Mutations in a minibinder against a Flavobacteriaceae DUF4365 domain-containing protein

The binder covers a patch of the target made of strands with polar and charged side chains, a methionine-rich loop, and a short helical stretch bearing a histidine and a leucine. The target is a DUF4365 domain-containing protein from Flavobacteriaceae, and the binder is a helical miniprotein of 86 residues. All structures and binding effects here come from computed models of the complex, not from measurements.

Target sequence: MKNETLQLIEFVTSELSKAGFTIAPDTNRVAGLDFLITAPTGKTSELQLRSIQVEDEESIKIQKLDYGQVAGHRFLGLVTVIEDAPRAFYIIPSATFTTADNVIFFEHTMEMMPHLSHWELKVFTGAIPKLAQYEISNFYKI

Starting binder: MSPEEREADVLLDILDLFEAKGLLTEEKFPNLPEFKEILRALRAGEVKGKQEVVDAMTSEEARQLERFVKQLGNDPEFQALVARAQ

Here is the predicted structure of the unmutated complex.
Amino acid sequence: MKNETLQLIEFVTSELSKAGFTIAPDTNRVAGLDFLITAPTGKTSELQLRSIQVEDEESIKIQKLDYGQVAGHRFLGLVTVIEDAPRAFYIIPSATFTTADNVIFFEHTMEMMPHLSHWELKVFTGAIPKLAQYEISNFYKI
Amino acid sequence: MSPEEREADVLLDILDLFEAKGLLTEEKFPNLPEFKEILRALRAGEVKGKQEVVDAMTSEEARQLERFVKQLGNDPEFQALVARAQ
């Protein structure tokens, strides 16, 4: 496991623990960035992590075949990285991409070419206030 | 040919079809030359994955391709190309 991946996981684990969540690897998935998180209420959800180097990248893109189907128990964990350090962690419902705003959240569906179908999440200064609703303190409101 | 290589080959022909029908232009798809170059590399069996293909499109370019796919969904020539990717 790369050192940057361990740093990412350590950051996310710390943020989740502060909020009373527990985190475990999702053994039903192959990639090392797929987790099960359990809220203090006992609710278990799937969390797939992605990170964005804010200085170097405008957006992240998520192939639909790689992510899987949208579901109420499935979330995208987004970590923003500045100067090689994780800075913020957002928990975004997978359904957010199917109600795309075409400003931050985009859905690109090519039904006949499924490998090209993807979601896109743009991170820019103006997006930060809108992403704040996905901070872990707001998890129960979504 | 791998499924990804086959899809890249078919997509190059689909882009030619879109251009021939007047749907696709470099004005609407400024990165079209770069996008085709990435597809040719994928077709040739270079190991850069399908993520690089999606990364080469702007949001607007991806939306334009989605529209063209919908416009030609029942076109027999388009359907024949898509069947080759299966």

Each trial is compared with the parent sequence, meaning the best design up to that point.

1. The binder's Glu66, in helix 4, grazes target Glu107, His108 and Thr109, while its Val82, in helix 5, rests on target Met112. With E66S and V82W, does predicted binding drop? Yes, it drops, and the binder can no longer be placed reliably. Tryptophan may be too bulky beside Met112, but the two mutations cannot be judged separately.

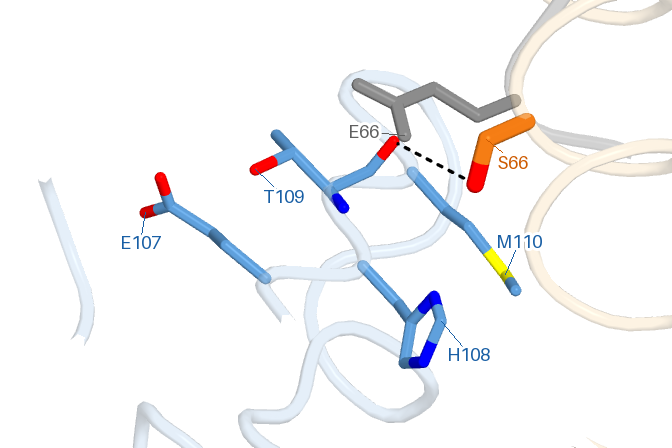
E66S near target Glu107, His108, Thr109 and Met110, with the old side chain gray, the new one orange and target residues blue. Throughout, dashed lines are the polar contacts of just the one model drawn; the description keeps to bonds found in a majority of the models.

2. The binder's loop residue Met57 touches target Met110 and hydrogen-bonds through its backbone to target Lys61, while its Ala62, in helix 4, meets target His108. If we introduce M57R and A62T, should we expect improvement? No, expect a decline. No dependable binding arrangement emerges, possibly because a charged arginine is a poor neighbour for the nonpolar Met110.

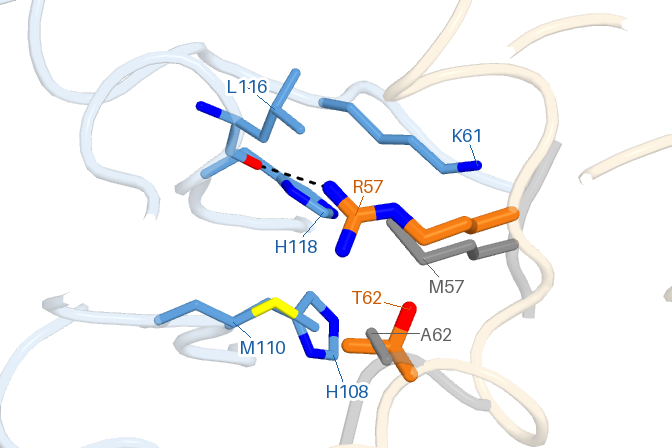
M57R and A62T with target Lys61, His108, Met110, Leu116 and His118.

3. M57H replaces the same methionine beside target Met110, and E66L replaces the glutamate that skims target His108 and its neighbours. Does the pair make a better binder? No, a worse one is predicted, with an uncertain position on the target. Both trials that remove Met57 fare badly, although neither isolates it.

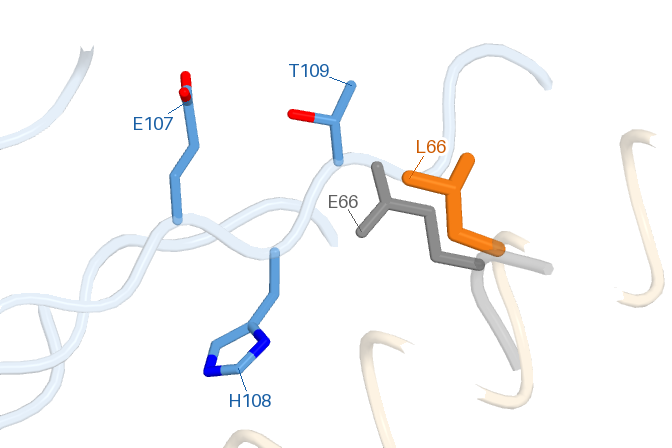
E66L, laid onto the earlier design's pose, with target Glu107, His108 and Thr109.

4. In binder helix 1, Glu7 lies against target Met113 and His115 and hydrogen-bonds to the histidine. Judge the E7T variant: does modelled binding fall? Yes, it falls, leaving no trustworthy model of the complex. This parent sequence may rely on a long side chain here to hold on to His115.

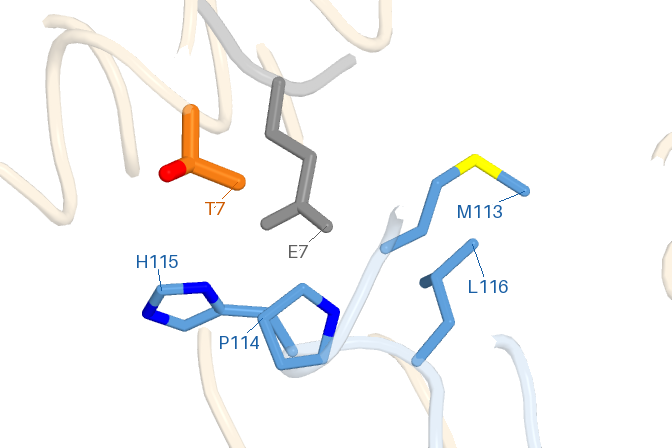
E7T with target Met113, Pro114, His115 and Leu116.

5. If we introduce A62T alone, enlarging the alanine that touches target His108, should we expect a gain? No, expect no meaningful change, so Ala62 stays. Thr62 reaches target His118 as well as His108, but binder Met57 leaves target Met110, and binder Ser59 loses its hydrogen bond to target Lys122. These changes may cancel out. The result also points to M57R, alone or in combination, as the likelier problem in trial 2.

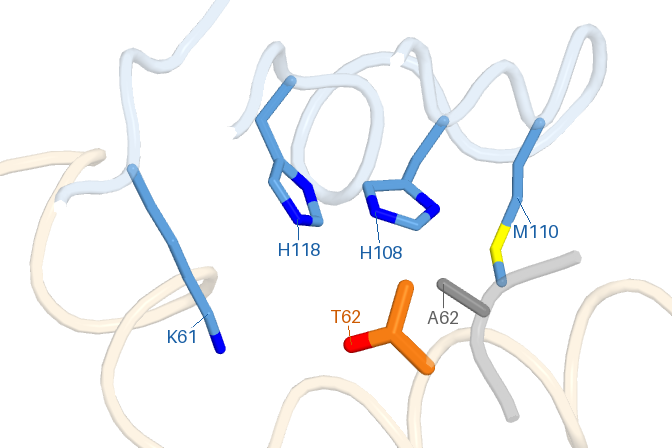
A62T with target Lys61, His108, Met110 and His118.

6. Does E7Y, replacing the glutamate that meets target Met113 and His115, make a better binder? No, it is predicted to be about the same, and it is not kept. Tyr7 lies against His115 without the hydrogen bond or the Met113 contact. Its broad ring plausibly makes up for those losses.

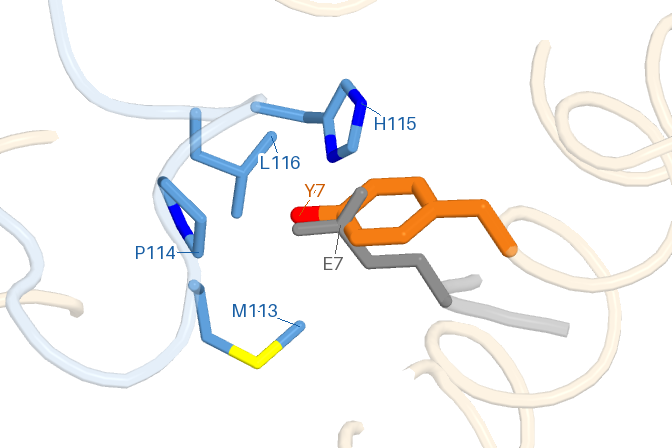
E7Y with target Met113, Pro114, His115 and Leu116.

7. E7T removes the glutamate bonded to target His115, and E66Q neutralizes the one near target His108. Taken together, do they lower predicted binding? Yes, they do, and the binder finds no convincing placement. E7T does this on its own in trial 4, so little can be inferred about Gln66.

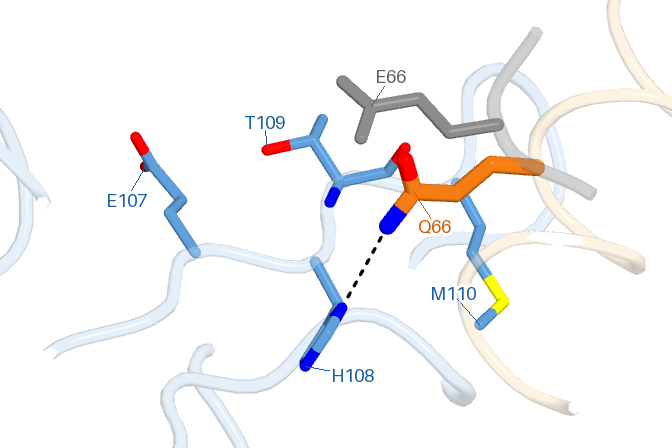
E66Q with target Glu107, His108, Thr109 and Met110.

8. Lys50, in binder helix 3, leans on target Gln63 and His115. If we introduce K50F, should we expect the binder to improve? Yes, a large improvement is expected, and K50F enters the parent sequence. Phe50 sits against His115. Elsewhere, binder Phe35 in helix 2 gains contact with target Leu116, while binder Glu7 loses touch with target Met113. A rigid aromatic ring probably covers the histidine better than a flexible, charged lysine, and may help seat the binder around Leu116.

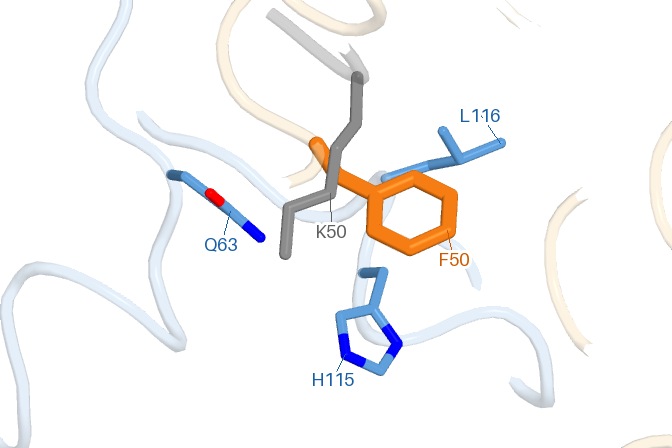
K50F with target Gln63, His115 and Leu116.

9. Arg63, in binder helix 4, touches target Phe106 in this parent sequence. Does the charge reversal R63E make a better binder? No, the prediction is much the same, so arginine stays. The glutamate only brushes target His108, which suggests that neither the positive charge nor the Phe106 contact matters much.

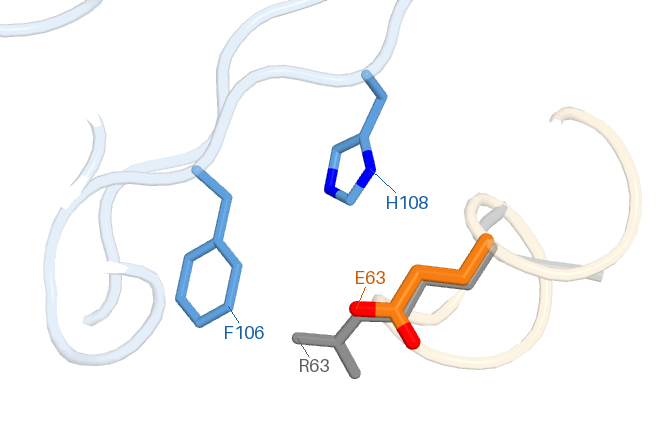
R63E with target Phe106 and His108.

10. Binder Glu7 still touches and hydrogen-bonds to target His115. Judge E7T with Phe50 present: does predicted binding drop? No, it climbs, and the mutation is carried forward. Thr7 stays against His115 without the hydrogen bond. The contacts do not explain the gain, but Phe50 may now secure the histidine well enough to make a long side chain unnecessary. This same mutation is harmful in trial 4, so its effect depends on the surrounding sequence.

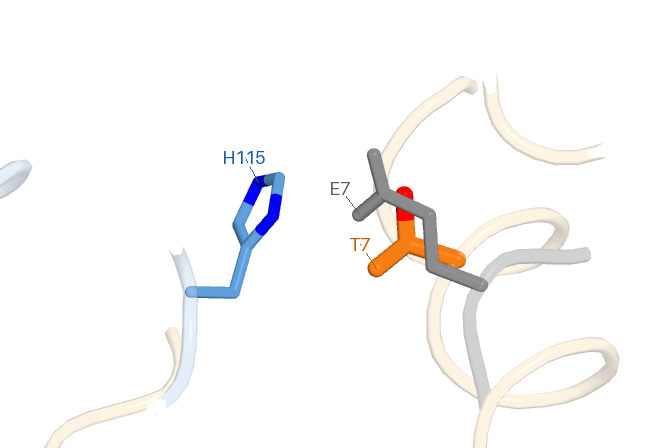
E7T with target His115.

11. Binder Thr7 touches target His115, and Val69, in binder helix 4, touches target Met112 and Met113. Should we expect improvement from T7V with V69E? Yes, improvement is expected, and both join the parent sequence. Val7 keeps the His115 contact. Glu69 lies along target Met110, Met112 and Met113 and hydrogen-bonds to the backbone of target Glu111, Met112 and Met113. A carboxylate can accept bonds from a loop's backbone NH groups, as valine's side chain cannot. That is a plausible source of the gain, though neither mutation is tested alone.

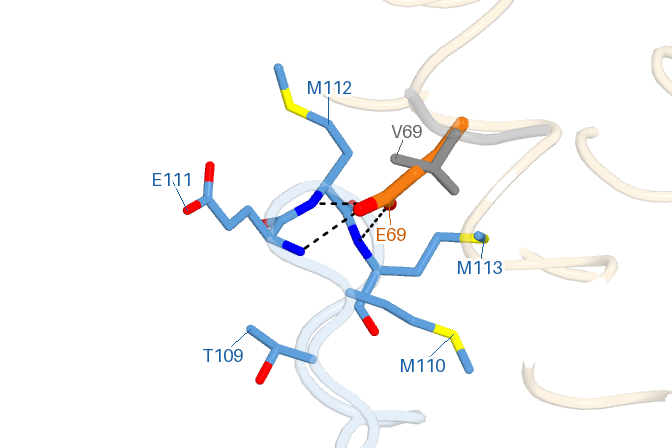
V69E with the target loop from Thr109 to Met113.

12. Val54, in binder helix 3, nestles among target Lys61, Gln63, Leu116 and His118. Does V54D make a better binder? No, a worse one is predicted, so valine stays. Asp54 retains only the His118 contact. Target Gln63 also loses its contact with binder Phe50 and its backbone hydrogen bond with binder Gln51. Binder Met57 now reaches target Leu116 and His118, and binder Ser59 bonds to target Lys122, but these gains do not compensate. The likely cost is placing a charge where a nonpolar side chain fits snugly.

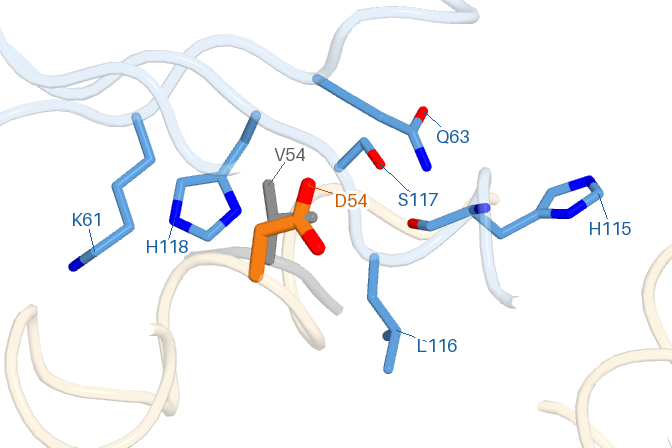
V54D with target Lys61, Gln63, Leu116, His118 and their neighbours.

13. Binder Phe50 rests on target Gln63 and His115. Judge the F50Y variant: does computed binding weaken? No, it holds steady, and the parent sequence is unchanged. Tyr50 touches the same residues, suggesting that the ring does the work and the hydroxyl adds little.

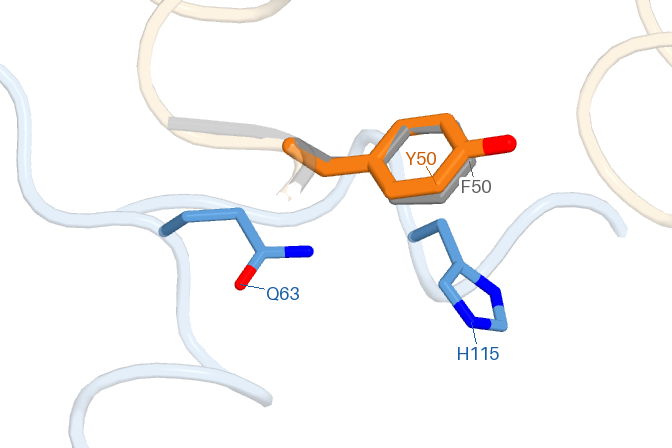
F50Y with target Gln63 and His115.

14. Phe78, in binder helix 5, sits against target Met112. If we introduce F78W, should we expect tighter binding? No, expect no real change, so Phe78 remains. Trp78 reaches target Met113 as well as Met112. Other binder residues already cover Met113, which may be why the larger ring brings no benefit.

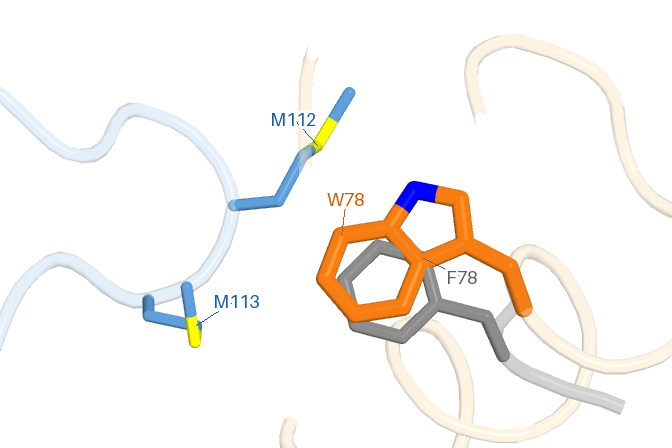
F78W with target Met112 and Met113.

15. The binder's loop residue Thr58 makes only glancing contact with target Lys61. Does T58E make a better binder? No, it is predicted to be no different, and it is not kept. Glu58 has no lasting contact with the target, although binder Met57 gains one with target His118. An opposite charge near Lys61 is apparently not enough to form a salt bridge.

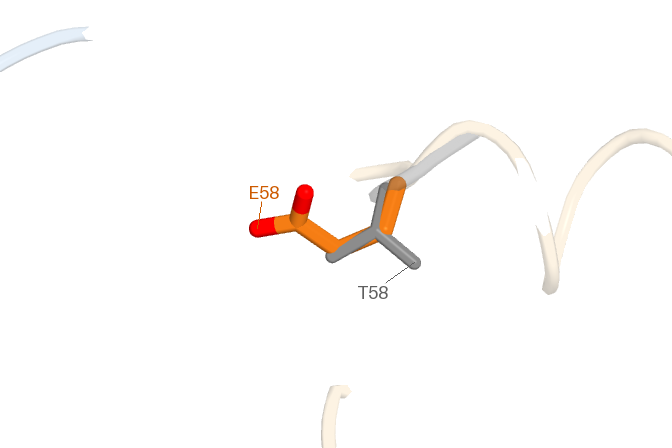
T58E, with no target residue close enough to be drawn.

16. Binder Phe35 touches target Leu116, and binder Phe50 touches target Gln63 and His115. With F35M and F50Y, does predicted binding drop? No, it holds steady, and the parent sequence stands. Met35 and Tyr50 keep those contacts, while binder Val53 and Met57 also meet Leu116. The leucine seems to accept more than one arrangement of nonpolar neighbours.

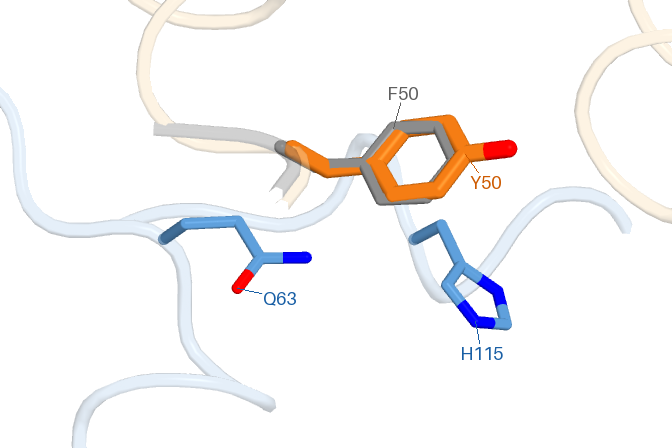
F50Y with target Gln63 and His115.

The best design is the variant from trial 11, which differs from the start by E7V, K50F and V69E. It is predicted to bind far better than the starting binder, and its interface is modelled with confidence.

Final binder: MSPEERVADVLLDILDLFEAKGLLTEEKFPNLPEFKEILRALRAGEVKGFQEVVDAMTSEEARQLERFEKQLGNDPEFQALVARAQ

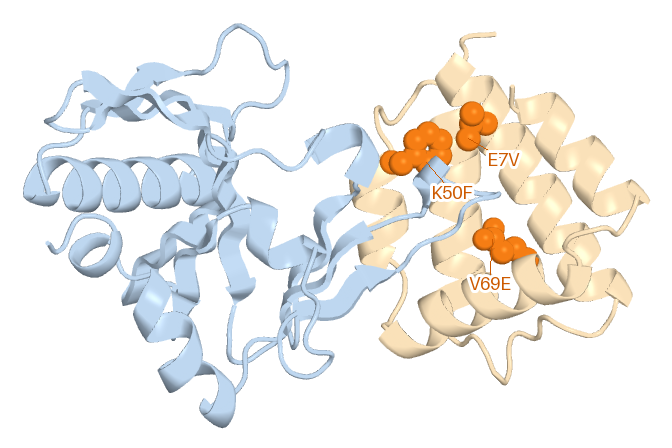
The whole final complex, with the target pale blue, the binder pale orange and the side chains changed by E7V, K50F and V69E as orange spheres.

What does this target want from a binder? Around target His115 and Leu116, the predictions favor nonpolar cover. That means an aromatic ring, phenylalanine or tyrosine, at binder position 50, a compact valine at 54, and hydrophobic support from Leu11 and position 35. Once Phe50 is present, a small branched side chain suits position 7.

Along the target's methionine loop, the favored design combines backbone hydrogen bonds from binder Glu69 with nonpolar contacts from binder Leu11, Ile14, Phe18, Leu65, Phe78 and Val82. On the target's strands it keeps polar links: binder Gln51 to the backbone of Lys61 and Gln63, the backbone of binder Met57 to Lys61, binder Ser59 to Glu120, and binder Glu66 to His108.

The predictions disfavor aspartate at binder position 54, and threonine at 7 while 50 is still lysine. They also suggest caution in replacing binder Met57, Glu66 or Val82, though that evidence comes only from paired mutations. The larger side chains tried at 62 and 78 and the glutamates at 58 and 63 are tolerated but offer no predicted gain.